# Shaping a nanobody against an MPN domain protein

Our target is an MPN domain-containing protein from Chloroflexota. The site we'll look at is mostly helical, a greasy patch bordered by arginine and lysine. Our binder is a nanobody of 121 residues.

The target sequence: MQALEQEHLRVMLLDRRNRVMEIVDLYRGSVSSSQIRVGEIFREAVRKNASAIIVAHNHPSGDPTPSPDDVAVTRAILQAGKLLDVDVLDHLVIGQGCWVSLKERGLGFS

The starting nanobody: QVQLVESGGGSVQAGGSLRLSCAASGVTFSNLNMGWFRQAPGKQREFVAAILAEGGDTYYADSVKGRFTITRDNAKNTMYLQMDSLKPEDTAVYYCNAVEVSPYTTGEQYWGQGTQVTVSS

The two are predicted to dock like this:
């Protein structure tokens, strides 16, 4: 009965060798991807001089299919990353036993 | 056509202050994430400060934190960088930078032509 698991957002901070420096949990609960504030995603990355990030969130439904809002948020994240000199390597949507990479699917990254 | 025009550069002695301006045209200003980069001779361009369109969040490189303040005035289509307590190490060409916020694209990045800041000891 984990089908109603709450949505949360994590940001993996990476160094120049793409090693994980830290994993930051930003949101937990019933918050949809449309409520994500892009500035909060980058706060720790800039403060700690991360060269890159990977963003990941789950869908409480267990279905990792990216929504139109997920694609729009991905674009907003990429737009901020360009300005802040932080590479956004991927956005992952996590489902039950599965995941989707928006970069691999060309969603928001091209 | 989007244009970014910097002004306010010049020469100042260490400990002094300057205020840089970046006026934007050809784009909806409230849709721009904006910032400043700088480049000293023989060095790579480096991030200085940024202010996001959404929420007005600000970010600073460690080397300028506490001395520089970035602001924006959407009514004047202008971003500012107030530079206080200037050091010779701050000597560089300062570039205005903007990235469009759009749900449909990855965001076009625009650069100004740069304005020289020289801080003498």
């Amino acid at each position: 009965m984990q089908a109603l698991e709450q949505e949360h957002l994590r940001v993996m901070l990476l160094d120049r060798r793409n090693r994980v420096m830290e994993i930051v949990d930003l949101y937990r609960g019933s918050v949809s991807s449309s409520q994500i504030r892009v500035g909060e995603i980058f706060r720790e990355a800039v403060r700690k001089n991360a060269s890159a990030i990977i963003v990941a969130h789950n869908h409480p439904s267990g279905d990792p299919t990216p929504s139109p809002d997920d694609v729009a948020v991905t674009r907003a994240i990429l737009q901020a990353g360009k300005l802040l000199d932080v590479d956004v390597l991927d956005h992952l949507v996590i489902g039950q036993g599965c995941w989707v990479s928006l970069k691999e699917r060309g969603l928001g990254f091209s | 056509q989007v244009q970014l025009v910097e002004s306010g550069g010049g020469s100042v002695q260490a400990g002094g202050s300057l205020r840089l301006s970046c006026a934007a045209s050809g784009v909806t200003f409230s849709n721009l994430n904006m910032g400043w980069f700088r480049q000293a001779p023989g060095k790579q361009r480096e991030f200085v400060a940024a202010i996001l369109a959404e929420g007005g969040d600000t970010y600073y490189a460690d080397s300028v934190k506490g001395r520089f303040t970035i602001t924006r005035d959407n009514a004047k289509n202008t971003m500012y960088l107030q530079m206080d307590s200037l050091k010779p190490e701050d000597t560089a060409v300062y570039y205005c930078n903007a990235v469009e916020v759009s749900p449909y694209t990855t965001g076009e990045q625009y650069w100004g032509q740069g304005t020289q800041v020289t801080v003498s000891s």

All structures and binding effects here are model predictions, and experiments might disagree. Numbering runs sequentially along each chain, not by an antibody scheme.

At the outset, the binder's Asn33, Phe37, Phe47 and Ala50 cover the target's Leu83 and Leu84. CDR2 reaches the target's Arg37 and Phe42, while CDR3 hydrogen-bonds to its Arg75, Gln79 and Lys82. Each step alters the best nanobody so far, which we'll call the template.

## 1. Positions 102, 104 and 105

With aspartate in place of both Ser102 and Tyr104, and serine in place of Thr105, predicted affinity rises. Positions 102 and 105 keep their backbone hydrogen bonds to the target's Gln79, and the binder's Thr106 gains a hydrogen bond to its Lys82. Negative charge may suit this basic rim, though we can't separate the substitutions. This becomes the template.

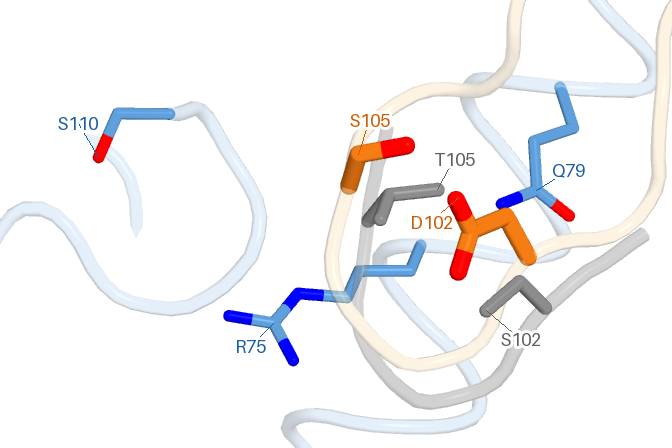
Serine at 105 and aspartate at 102 near the target's Arg75 and Gln79, with old side chains gray, new ones orange and target residues blue. Only one of the repeated predictions is pictured each time, with dashes for its possible hydrogen bonds; the description keeps to bonds found in a majority of the models.

## 2. Positions 33, 105 and 106

With lysine in place of both Asn33 and Ser105, and arginine in place of Thr106, computed affinity declines sharply. The model can't place this variant reliably. Asn33 lay against the target's Leu83 and Thr106 bonded to its Lys82, so long cations plausibly suit neither spot.

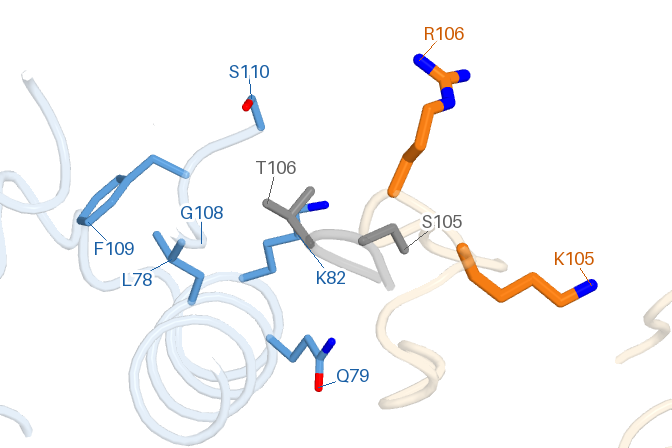
Arginine at 106 and lysine at 105, laid onto the earlier pose by the target's Gln79 and Lys82.

## 3. Positions 57, 105 and 106

Here's what glutamate in place of Asp57, threonine in place of Ser105 and lysine in place of Thr106 do: they lower predicted affinity. Position 57 switches its salt bridge from the target's Arg37 to Arg43. Position 106 keeps only its backbone bond to the target's Lys82, while touching Phe109 and Ser110. Either change could cost something.

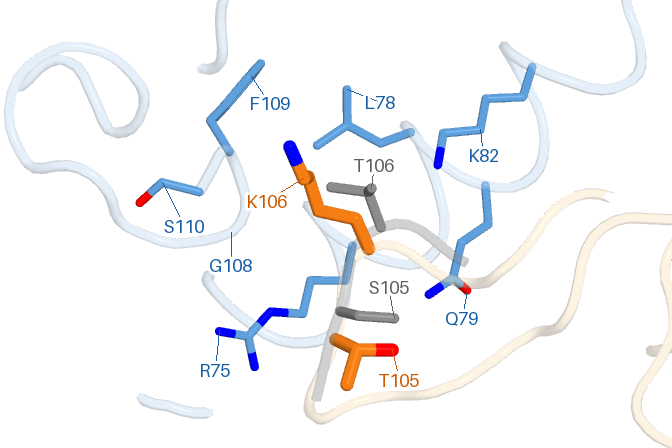
Lysine at 106 and threonine at 105 beside the target's Gln79, Lys82 and Phe109.

## 4. Position 99

The predicted effect of leucine in place of Val99 is a large reduction in binding. Valine nestles against the target's Gln79, Lys82 and Leu83; with leucine, no dependable pose emerges. Both are hydrophobic, so I infer that shape matters here.

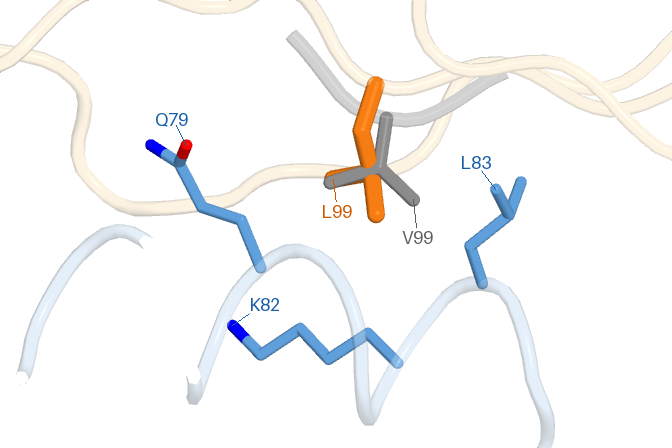
Leucine at 99 with the target's Gln79, Lys82 and Leu83.

## 5. Position 50

Next comes methionine in place of Ala50, and the computed verdict is strongly destabilizing for binding. Alanine's methyl group rests on the target's Leu83. The variant's pose is uncertain, perhaps because there is no room for a longer chain.

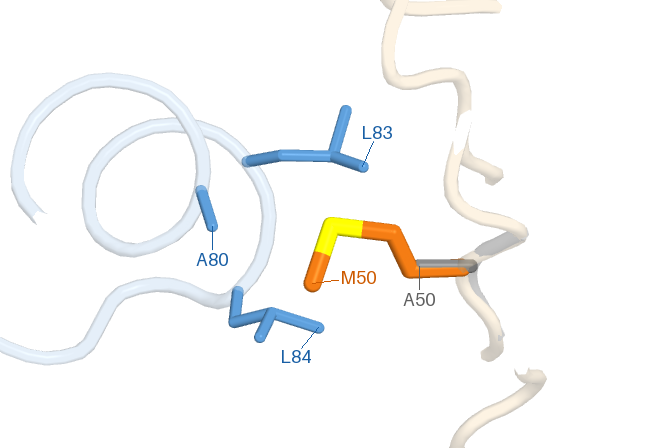
Methionine at 50, overlaid on the earlier pose near the target's Ala80, Leu83 and Leu84.

## 6. Positions 35, 105 and 106

Per the model, serine in place of Gly35, histidine in place of Ser105 and asparagine in place of Thr106 probably lower affinity a great deal. Gly35 skims the target's Leu83, and the other two bond to its Gln79 and Lys82. Crowding is possible, but without a trustworthy pose we can't locate it.

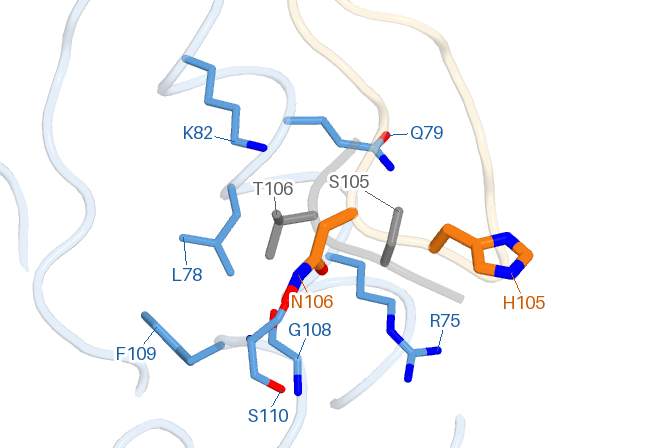
Asparagine at 106 and histidine at 105 near the target's Gln79 and Lys82.

## 7. Position 59

With leucine in place of Tyr59, predicted affinity rises relative to the template. Tyrosine hydrogen-bonded to the backbone of the target's Gly39. Leucine gives up that bond and contact with Val46, keeps Gly39, Phe42 and Leu84, and adds Arg43.

Nearby, the binder's Phe37, Phe47 and Leu52 gain the target's Leu84, Val46 and Val38 respectively, although Ala50 and Asp57 lose some contact. A more compact hydrophobe seems to let its neighbors settle in. We carry it forward.

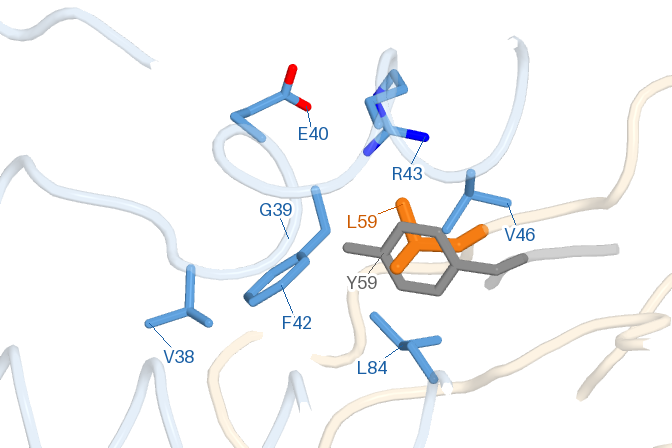
Leucine at 59 among the target's Gly39, Phe42, Arg43 and Leu84.

## 8. Positions 33, 100 and 106

With arginine in place of both Asn33 and Glu100, and asparagine in place of Thr106, modelled affinity declines steeply. The pose is unresolved. Thr106 had been touching the target's Leu78 and bonding to its Lys82; replacing it may hurt, as may adding positive charge near a basic surface.

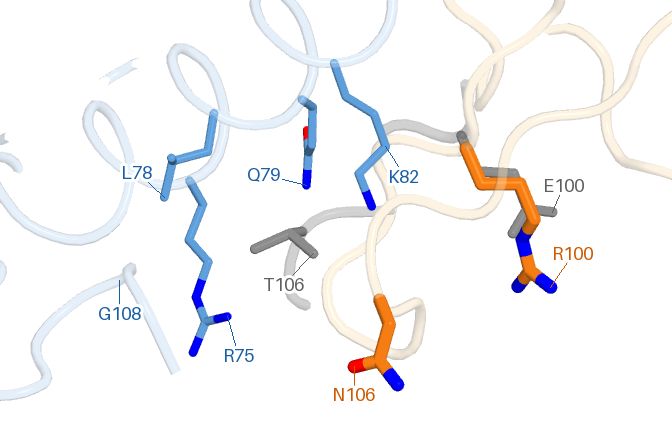
Asparagine at 106 and arginine at 100, set on the earlier pose by the target's Leu78, Gln79 and Lys82.

## 9. Positions 58, 99 and 105

What do leucine in place of both Thr58 and Ser105, and methionine in place of Val99, do? They greatly lower predicted affinity. Position 58 keeps its backbone bond to the target's Arg43, but methionine loses its Leu83. Leu105 trades a hydrogen bond for packing, and the binder's Thr106 and Gly107 release the target's Lys82. New CDR2 contacts apparently can't compensate.

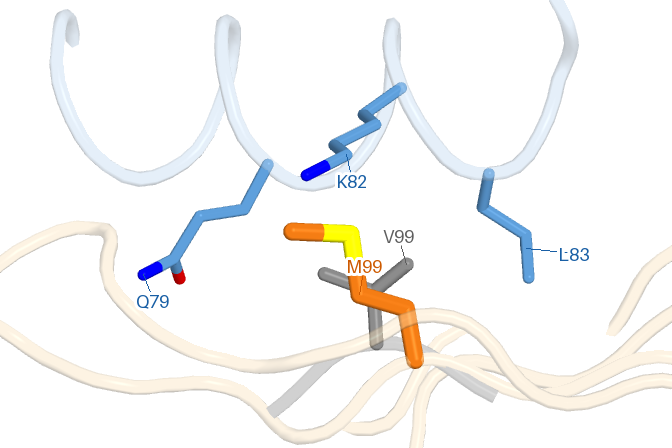
Methionine at 99 with the target's Gln79, Lys82 and Leu83.

## 10. Positions 55, 56 and 109

The computed effect of tyrosine in place of Gly55, asparagine in place of Gly56 and isoleucine in place of Gln109 is an improvement in binding. Tyrosine leans on the target's Arg37, which glycine only grazed; aromatic rings often pair well with arginine. Asn56 makes no lasting contact. Isoleucine stays against the target's Lys82 but loses glutamine's hydrogen bond to that backbone. We can't apportion credit, and all three enter the template.

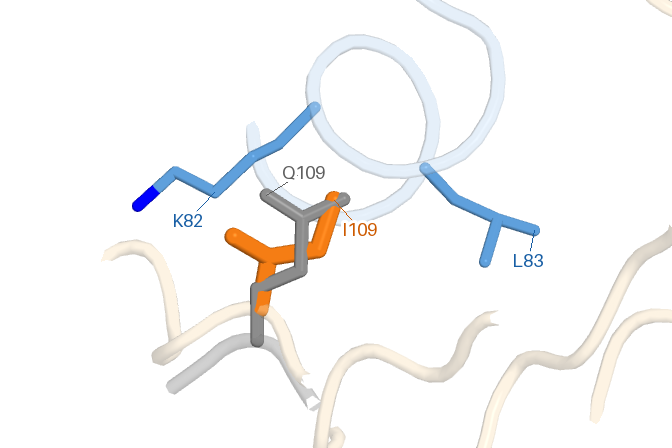
Isoleucine at 109 beside the target's Lys82 and Leu83.

## 11. Position 59

Now serine in place of Leu59: the predicted verdict is heavily destabilizing for binding. Serine touches only the target's Val46, abandoning Gly39, Phe42, Arg43 and Leu84. Neighboring contacts shuffle, and the binder's Thr58 loses its backbone bond to Arg43. A small polar group presumably leaves this greasy patch underfilled.

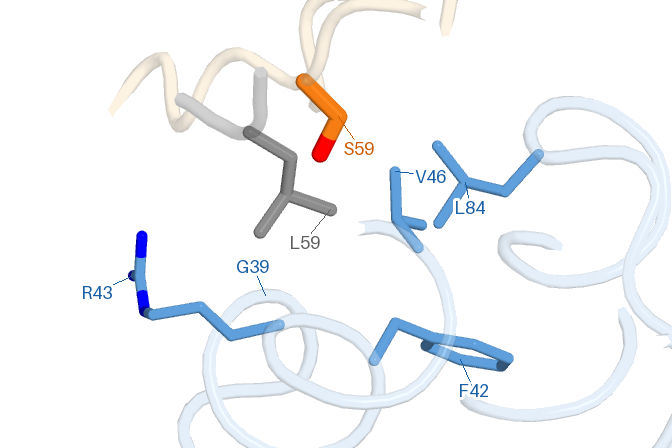
Serine at 59 near the target's Phe42, Val46 and Leu84.

## 12. Positions 34, 35 and 59

According to the model, aspartate in place of Met34, leucine in place of Gly35 and serine in place of Leu59 likely cut affinity severely. No reliable pose remains. Serine alone was already costly, so we learn little about 34 and 35, which only brushed the target's Leu83.

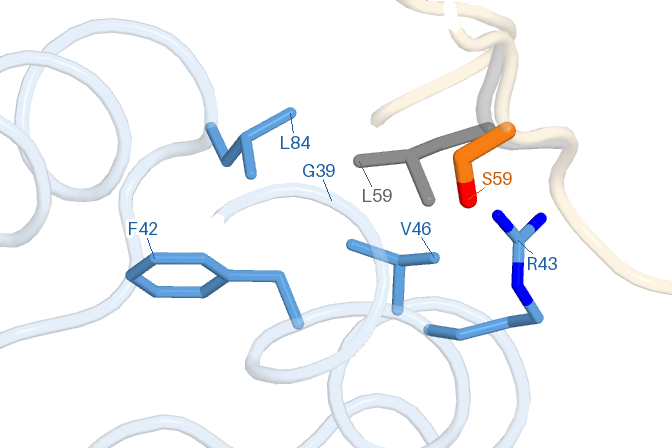
Serine at 59, superposed on the earlier pose near the target's Phe42 and Leu84.

## 13. Positions 55, 97 and 99

With phenylalanine in place of both Tyr55 and Asn97, and threonine in place of Val99, predicted affinity falls far below the template's. The placement is doubtful. Asn97 hydrogen-bonds to the backbone of the target's Leu83, which phenylalanine's ring cannot do, and threonine brings a hydroxyl to valine's snug spot. Either might matter.

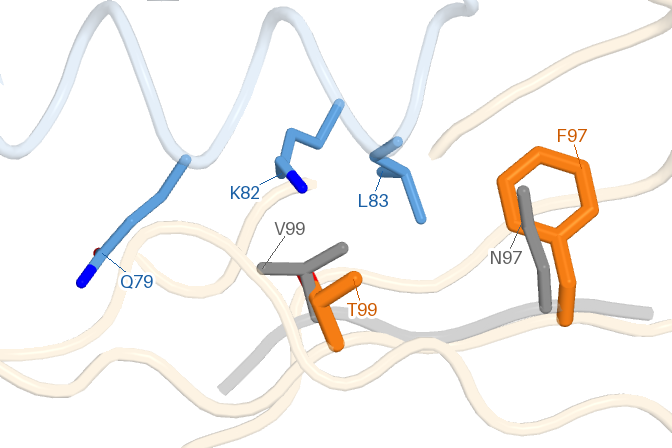
Threonine at 99 and phenylalanine at 97 by the target's Gln79, Lys82 and Leu83.

## 14. Positions 59, 97 and 102

With arginine in place of Leu59, glutamine in place of Asn97 and asparagine in place of Asp102, computed affinity declines drastically. We have no firm pose to read. Arginine would bring like charge toward the target's Arg43, and glutamine may be too long for the bond to its Leu83.

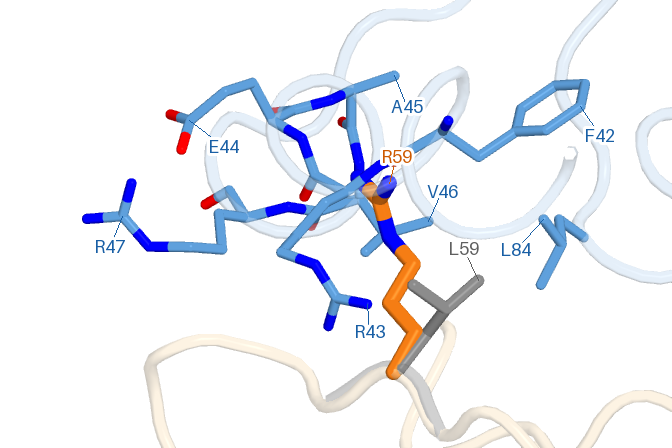
Arginine at 59, laid onto the earlier pose near the target's Phe42, Arg43 and Arg47.

## 15. Positions 55, 59 and 98

Here's what phenylalanine in place of Tyr55, proline in place of Leu59 and leucine in place of Ala98 do: they lower modelled affinity substantially. Phenylalanine still meets the target's Arg37, and position 98 still just grazes its Leu83. Proline, like serine, reaches only the target's Val46, and the binder's Thr58 again loses its bond. That makes proline my main suspect.

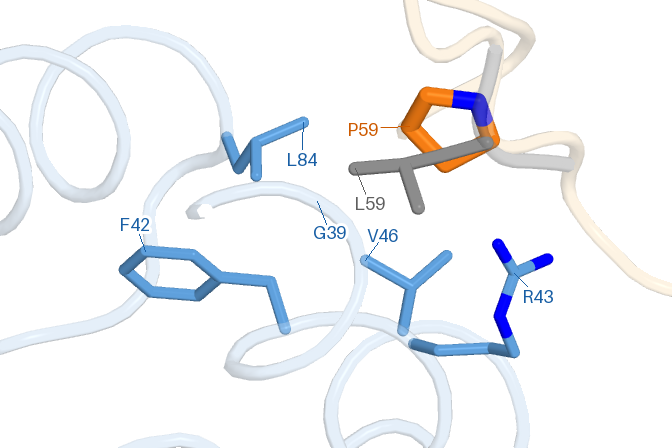
Proline at 59 near the target's Phe42, Arg43 and Val46.

## 16. Position 102

The predicted effect of serine in place of Asp102 on binding is about neutral. The hydrogen bond to the target's Gln79 uses the binder's backbone and survives, suggesting this charge contributes little. The template keeps aspartate.

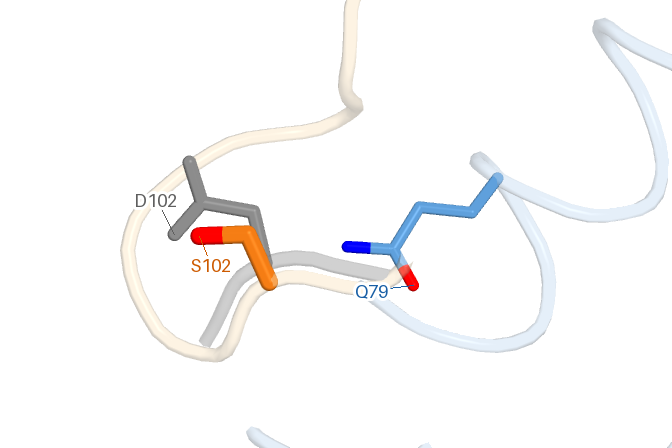
Serine at 102 beside the target's Gln79.

## 17. Positions 59, 101 and 105

Take tyrosine in place of Leu59, proline in place of Val101 and alanine in place of Ser105: the computed verdict is strongly destabilizing for binding. Tyrosine regains its bond to the target's Gly39, but the binder's Phe37, Phe47 and Leu52 lose their gains from step 7. Contacts at 101 and 105 look unchanged, so the drop's size isn't fully explained.

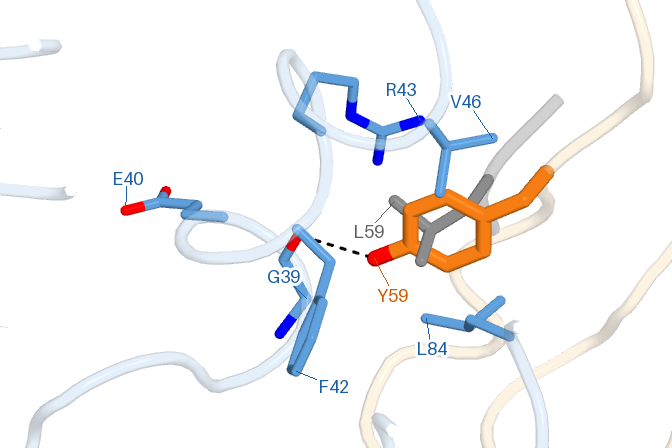
Tyrosine at 59 among the target's Gly39, Phe42, Val46 and Leu84.

## What this target wants

The best design combines steps 1, 7 and 10. It is predicted to bind far better than the start, with a confidently modelled interface.

Its sequence: QVQLVESGGGSVQAGGSLRLSCAASGVTFSNLNMGWFRQAPGKQREFVAAILAEYNDTLYADSVKGRFTITRDNAKNTMYLQMDSLKPEDTAVYYCNAVEVDPDSTGEIYWGQGTQVTVSS

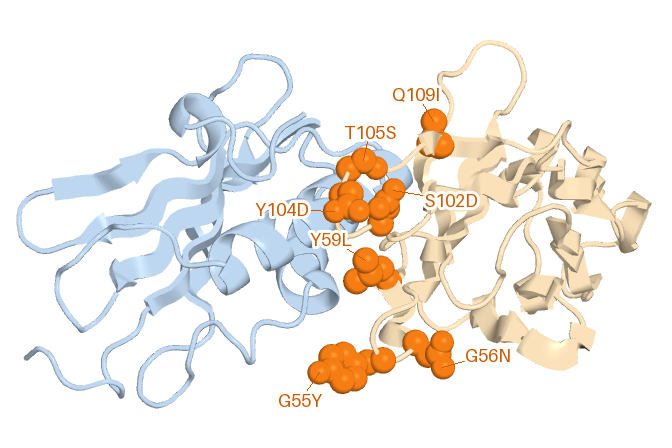
The final complex, target pale blue and binder pale orange, with side chains that differ from the start as orange spheres.

The predictions favor close-fitting hydrophobes over the target's Phe42, Leu83 and Leu84: leucine at binder position 59, valine at 99 and little alanine at 50, alongside Phe37 and Phe47. Single substitutions support the first three directly.

On evidence from grouped substitutions, they also favor keeping the binder's Asn97 bonded to the target's Leu83, a small residue at 105, and threonine at 106 against the target's Leu78 and Lys82. The target's Arg37 appears to suit an aromatic at 55 and aspartate at 57. Position 102 accepts serine or aspartate.

What they disfavor is extra bulk at 50 or 99, a small polar residue at 59 and, more tentatively, added positive charge facing this already basic rim.